Sequence changes in a minibinder against a DUF2255 family protein

Target, a DUF2255 family protein from Actinoplanes: MASLLAYLRDTDTVLIEAGHHRTPIWAVEADGAGYIRSSHGTASAWYRRVSAEGRLSFVTPDGPVPVTVSLVEDDATRDAVDRAYEAKYGDQPRFLPLLVGPPARATTMRVVPVSPAGLVPPADGSR

Starting binder, 82 residues: MLSREEMIELIEEVFEELRKLAKKGDSPAAKKKYRRMAKAVFKFFGIDEEFDEDDVEYQFHMLISQLSDKQLEKLAEIAEDE

Structure prediction before any mutation:
């Protein structure tokens, strides 16, 4: 059974959609939850769209996965997310610092599927 | 004969140079080739979008680092084409 968390662990560059725009980003799983950051902090257009809408969809090979987003403000979670980015993208020393520096860290958002059934094959639909 | 890393460097150098020339606005050939390279990358991912202006270098890197060697070879051919 595919899940958002498995997709985030297994896919280096993920595509998100907010408004009518698709954006490549780096995303991680930490402690059983999914997280995203904006490399340019709050200045990026996609981050502003996602923040304003409170949601986005991951564009996956199995179809869109809609999620809600919520800002993470506590340092303990932000530290765990730092470690997850370092673990996943440690072979990218040119760009990894963009994801664990203060501007990106401040944009840490937890992503949660809109419906738990949204990651499960169609058996969960109208059943 | 270029290694994977050498192909990525070539593609990024050419793409960034074309972006600078297109921004100046006096090279239609550079603008056309810039768009051709961007479109090729988006086509590999099924995207019909533009780069986020604030993150072009980073987004381009993120996408091309996911390409197969065969896809990188195709993109490098575009980069080297006159």
């Amino acid at each position: 059974m595919a899940s958002l968390l498995a997709y985030l662990r297994d896919t280096d560059t993920v595509l998100i959609e907010a408004g009518h725009h698709r954006t490549p980003i780096w995303a991680v799983e930490a402690d059983g939850a999914g997280y995203i950051r904006s490399s340019h902090g709050t200045a990026s257009a996609w981050y502003r769209r996602v923040s304003a809408e409170g949601r986005l969809s991951f564009v996956t090979p199995d179809g869109p996965v809609p999620v809600t987003v919520s800002l993470v403000e506590d340092d303990a979670t932000r530290d765990a997310v730092d470690r997850a980015y370092e673990a996943k993208y440690g072979d990218q020393p040119r760009f990894l610092p963009l994801l664990v520096g203060p501007p990106a860290r401040a944009t840490t958002m937890r992503v949660v599927p809109v419906s738990p059934a949204g990651l499960v094959p169609p058996a969960d639909g109208s059943r | 004969m270029l290694s994977r890393e050498e192909m990525i460097e070539l593609i990024e150098e050419v793409f960034e140079e074309l972006r600078k020339l297109a921004k100046k606005g006096d090279s239609p050939a550079a603008k056309k080739k810039y768009r051709r390279m961007a479109k090729a990358v988006f086509k590999f991912f099924g995207i019909d979008e533009e780069f986020d202006e604030d993150d072009v270098e980073y987004q381009f890197h993120m996408l091309i680092s996911q390409l197969s060697d065969k896809q990188l070879e195709k993109l490098a051919e575009i980069a080297e084409d006159e």

The site on the target combined a largely hydrophobic surface (P24, I25, W26, F95, L98, L99) with polar and charged neighbours, including T13, R22, S39, H40, Q92 and R94. The binder met it mainly through helix 3 and the preceding loop. All structures and outcomes were computed, and none was confirmed by experiment.

(1) D55->Q was expected to give a weaker binder. The loop aspartate had hydrogen-bonded to target S39 and H40, and the variant could not be placed reliably. A short, charged acceptor probably suited these residues better than a longer, neutral amide.

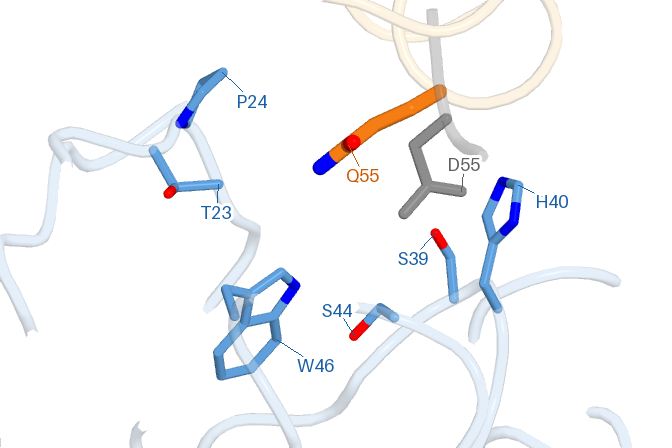
D55->Q near target S39 and H40, with the old side chain gray, the new one orange and target residues blue. Only one of the repeated predictions is pictured each time, with dashes for its possible hydrogen bonds; the text follows the consensus of the predictions, so the two can differ.

(2) With H61->V/Q66->N in helix 3, the modelled interface deteriorated. H61 had hydrogen-bonded to target Q92 and rested against F95, while binder Q66 lay on target T13. Valine could not supply that hydrogen bond, but the variant's position was uncertain and neither replacement could be blamed alone.

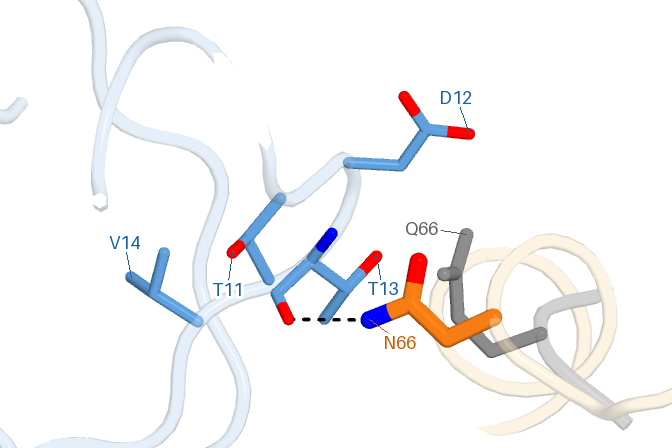
Q66->N beside target D12 and T13.

(3) E49->S/D54->N/L63->M was predicted to weaken binding. In the loop, E49 had touched target H21 and R22, and the backbone of D54 had bonded to target H40. L63, in helix 3, had met target P24. No dependable arrangement emerged to distinguish the three effects.

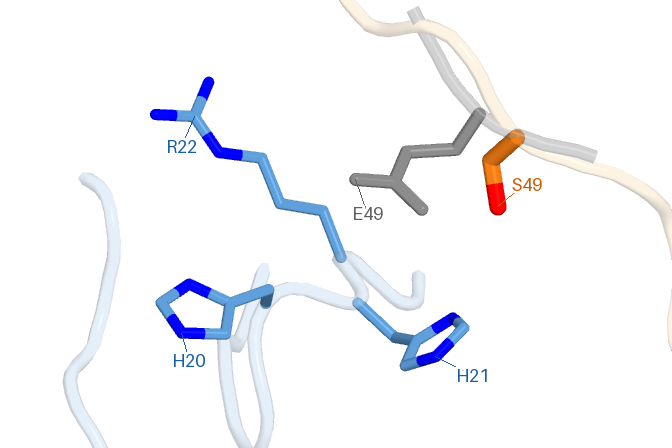
E49->S near target H21 and R22.

(4) Q66->S left the modelled interface about as good as before. Glutamine had rested on target T13, whereas serine only grazed D12 and T13, suggesting that a long side chain added little here. The starting design remained the parent sequence.

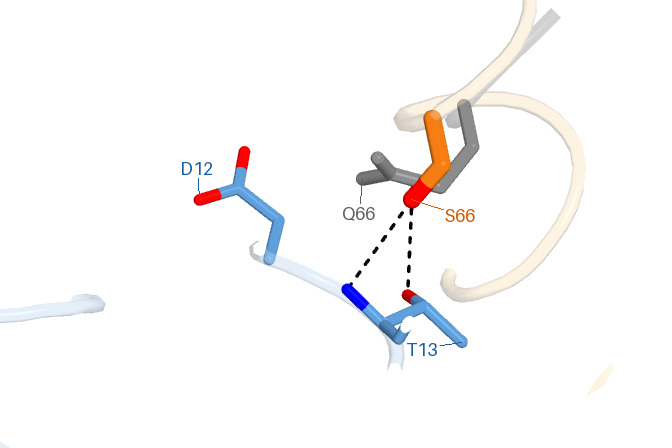
Q66->S with target D12 and T13.

(5) E49->D/Q59->M made no appreciable difference to predicted binding and was not retained. The shorter aspartate lost target H21 and R22, while methionine in helix 3 extended its contact from target P24 to T23 and W26. The binder shifted, bringing F42 and I47 onto target P24 and F45 onto T13, but breaking the bonds from binder D54 and D55 to target H40. Gains and losses may have cancelled.

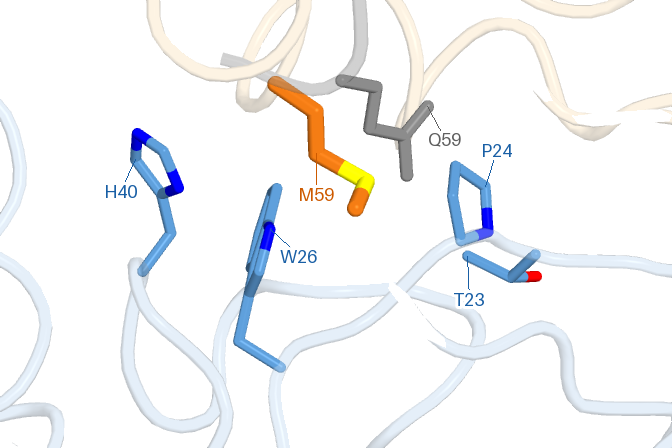
Q59->M among target T23, P24 and W26.

(6) G46->A was expected to produce a weaker binder. The loop glycine had only brushed target R22, and the variant had no trustworthy placement. So slight a contact did not explain the result, although the loop may have needed glycine's conformational freedom.

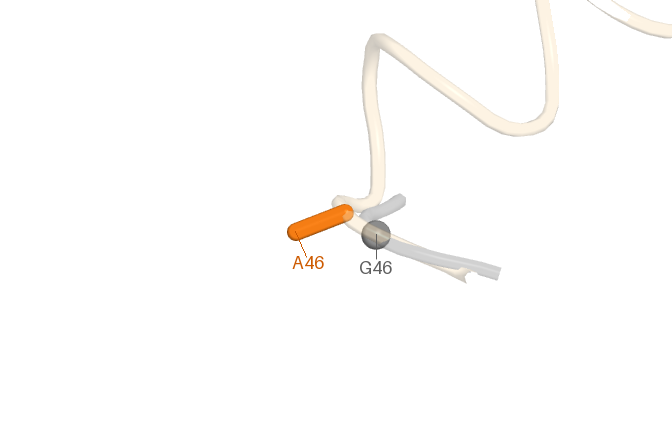
G46->A laid onto the parent sequence's pose, with no target residue near enough to draw.

(7) After F45->L/D54->T/S65->L, the modelled interface deteriorated. F45 in helix 2 had lacked a lasting target contact, D54 had bonded to target H40 through its backbone, and S65 in helix 3 had skimmed target Q92. The new complex was too uncertain to reveal which replacement mattered.

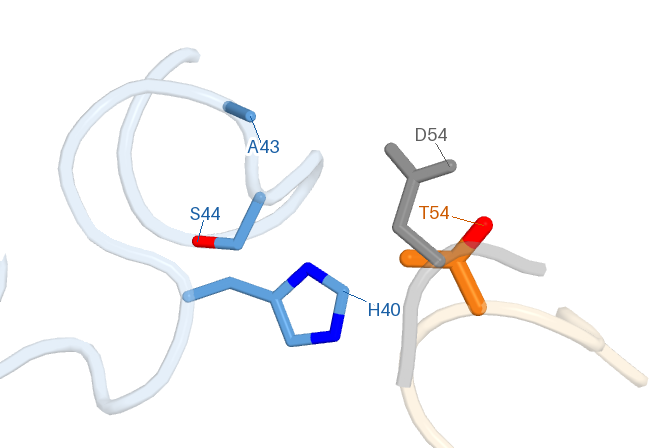
D54->T near target H40, A43 and S44.

(8) D54->E/Y58->F was expected to be a far stronger binder and became the parent sequence. Phenylalanine in helix 3 kept the tyrosine's contacts with target W26, S39, F95, L98 and L99. Glutamate lost the backbone bond to target H40 and touched it only lightly. Removing a hydroxyl from mostly hydrophobic surroundings could have lowered the cost of burying the ring, but the two replacements were not tested separately.

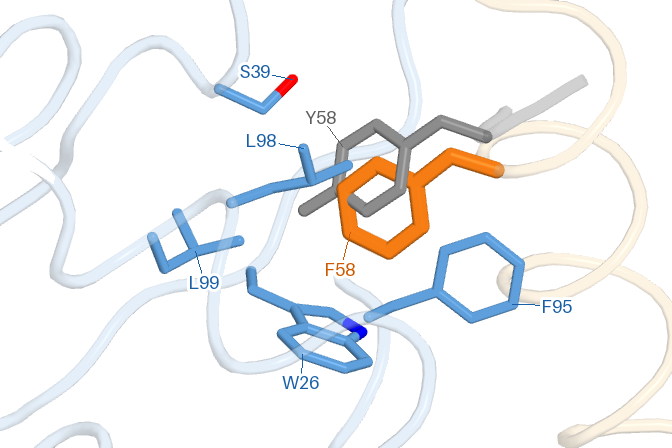
Y58->F among target W26, S39, F95, L98 and L99.

(9) The modelled interface deteriorated with E57->W. This helix 3 glutamate had formed a salt bridge with target R94 and touched F95; tryptophan kept only F95. Binder Q66 gained a bond to the backbone of target T13, but binder H61 lost its bond to target Q92, and binder D55 no longer lay against target H40. Aromatic bulk apparently could not compensate for the charge pair.

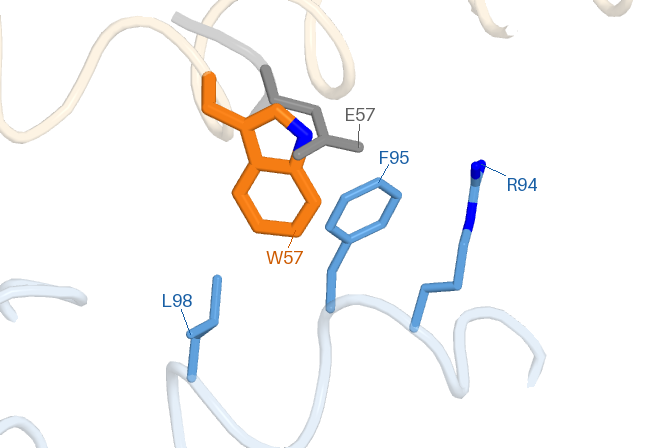
E57->W beside target R94, F95 and L98.

(10) E49->I/E57->D gave what was expected to be a weaker binder. Isoleucine gave up E49's contact with target H21 and its bond to the backbone of R22, merely grazing R22 and P24. Aspartate kept the charge at 57 but lost target R94, which gained a salt bridge with binder E16. Glutamate's reach may therefore have mattered, though either replacement could have caused the decline.

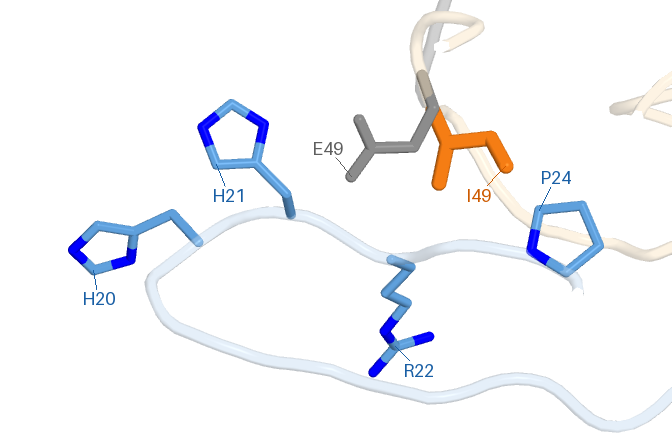
E49->I near target H21, R22 and P24.

(11) F51->E improved the modelled interface and was carried forward. The loop phenylalanine had made no consistent target contact, whereas glutamate lay against target A45 and formed a salt bridge with R49, the likely source of the gain. Binder D52 also gained contacts with target S44 and the backbone of A45. Binder I47 exchanged target L15 for P24, and binder E49 lost its bond to target R22.

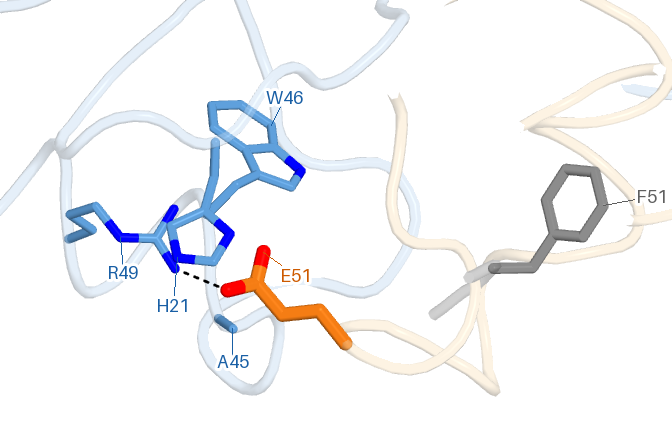
F51->E near target H21, A45 and R49, with the old binder laid onto the new pose.

(12) I8->K/I47->V/Q59->M was expected to be a stronger binder and became the next parent sequence. Position 8 in helix 1 made no stable target contact with either residue. Valine in the loop preserved contacts with target R22 and P24, and methionine met P24 as glutamine had. A nonpolar side chain plausibly suited the proline ring, but Q59->M had brought no net gain in variant 5, and these unchanged contacts did not explain the improvement.

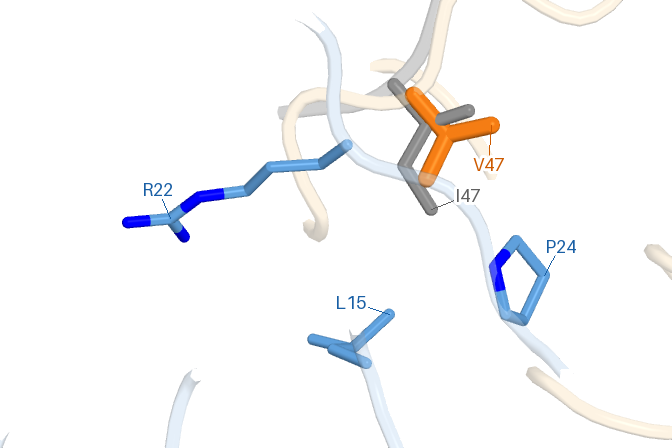
I47->V with target L15, R22 and P24.

(13) Predicted binding was essentially unchanged by E16->D, which was not kept. Both acids formed a salt bridge from helix 1 to target R94, so length seemed unimportant here.

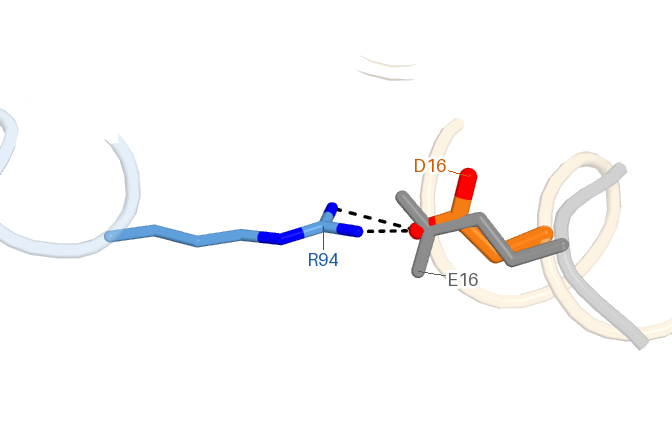
E16->D beside target R94.

(14) With R19->E, the modelled interface deteriorated sharply. Neither residue at this helix 1 position held a target contact, yet binder F58 lost target L98, and binder S65 lost a hydrogen bond to target T13. Reversing the charge may have disturbed the binder's own helices, but the contacts did not account for so large an effect.

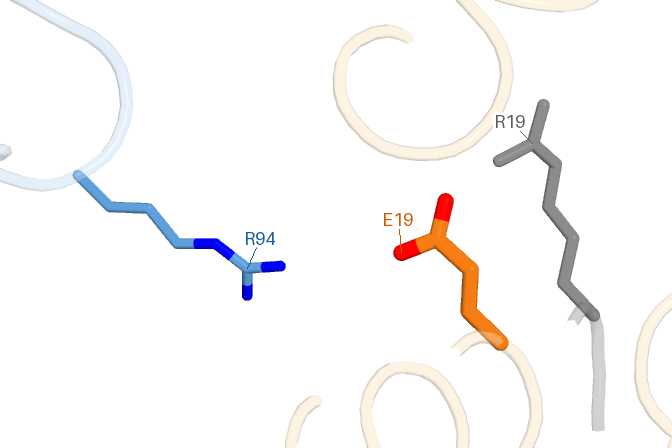
R19->E near target R94.

(15) S65->Q/Q66->E was predicted to bind more weakly. The hydrogen bond to target T13 passed from position 65 to 66, leaving the new glutamine without a regular partner. In the loop, binder V47 lost target R22, and binder E51 lost target A45 and a bond to H21. Relocating the T13 bond may have altered how the binder sat.

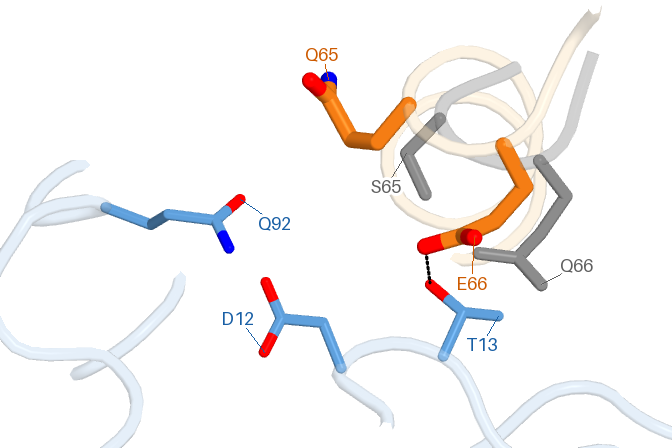
S65->Q/Q66->E near target D12, T13 and Q92.

(16) D55->E/E57->A/M62->K was expected to be a far weaker binder, and its placement was unresolved. It lengthened the acid that had bonded to target S39 and H40 and removed a partner of target R94. It also put a charge in helix 3 where methionine had lain against target T13, P24, I25 and W26. Any of these could have contributed.

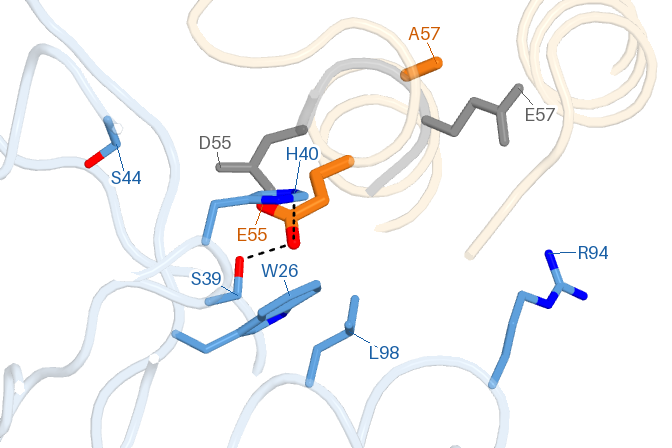
D55->E/E57->A near target S39, H40 and R94.

Variant 12 was the best overall. It carried I8->K/I47->V/F51->E/D54->E/Y58->F/Q59->M, had a confidently modelled interface, and was expected to be a far stronger binder than the starting design.

Final binder: MLSREEMKELIEEVFEELRKLAKKGDSPAAKKKYRRMAKAVFKFFGVDEEEDEEDVEFMFHMLISQLSDKQLEKLAEIAEDE

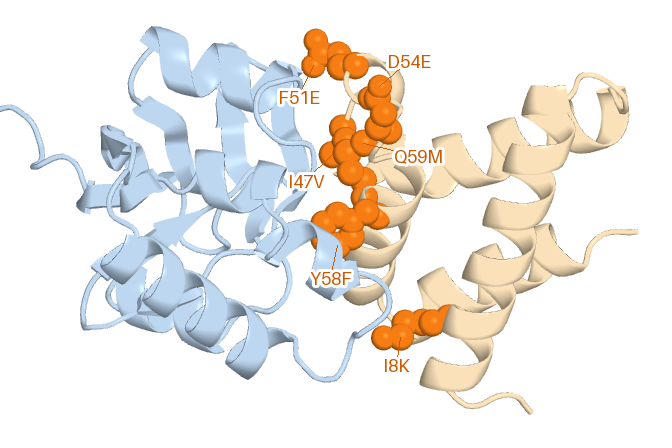
The final complex, with the target pale blue, the binder pale orange and side chains that differ from the start as orange spheres.

The predictions favored a hydrophobic centre, with binder F58 against target W26, F95, L98 and L99, and binder V47, M59, M62 and L63 around target P24. At the rim, they favored well-placed acids on the binder: glutamate at 51 for target R49, aspartate at 55 for target S39 and H40, and glutamate at 57 with either acid at 16 for target R94. The best design also kept binder H61 and S65 bonded to target Q92 and T13, respectively, while position 66 had tolerated serine. The predictions argued against glutamine at binder position 55, tryptophan at 57, alanine at 46 and charge reversal at 19. Shortening the acid at 57 and introducing charge at 62 also appeared unfavorable, although each was tried only alongside other replacements.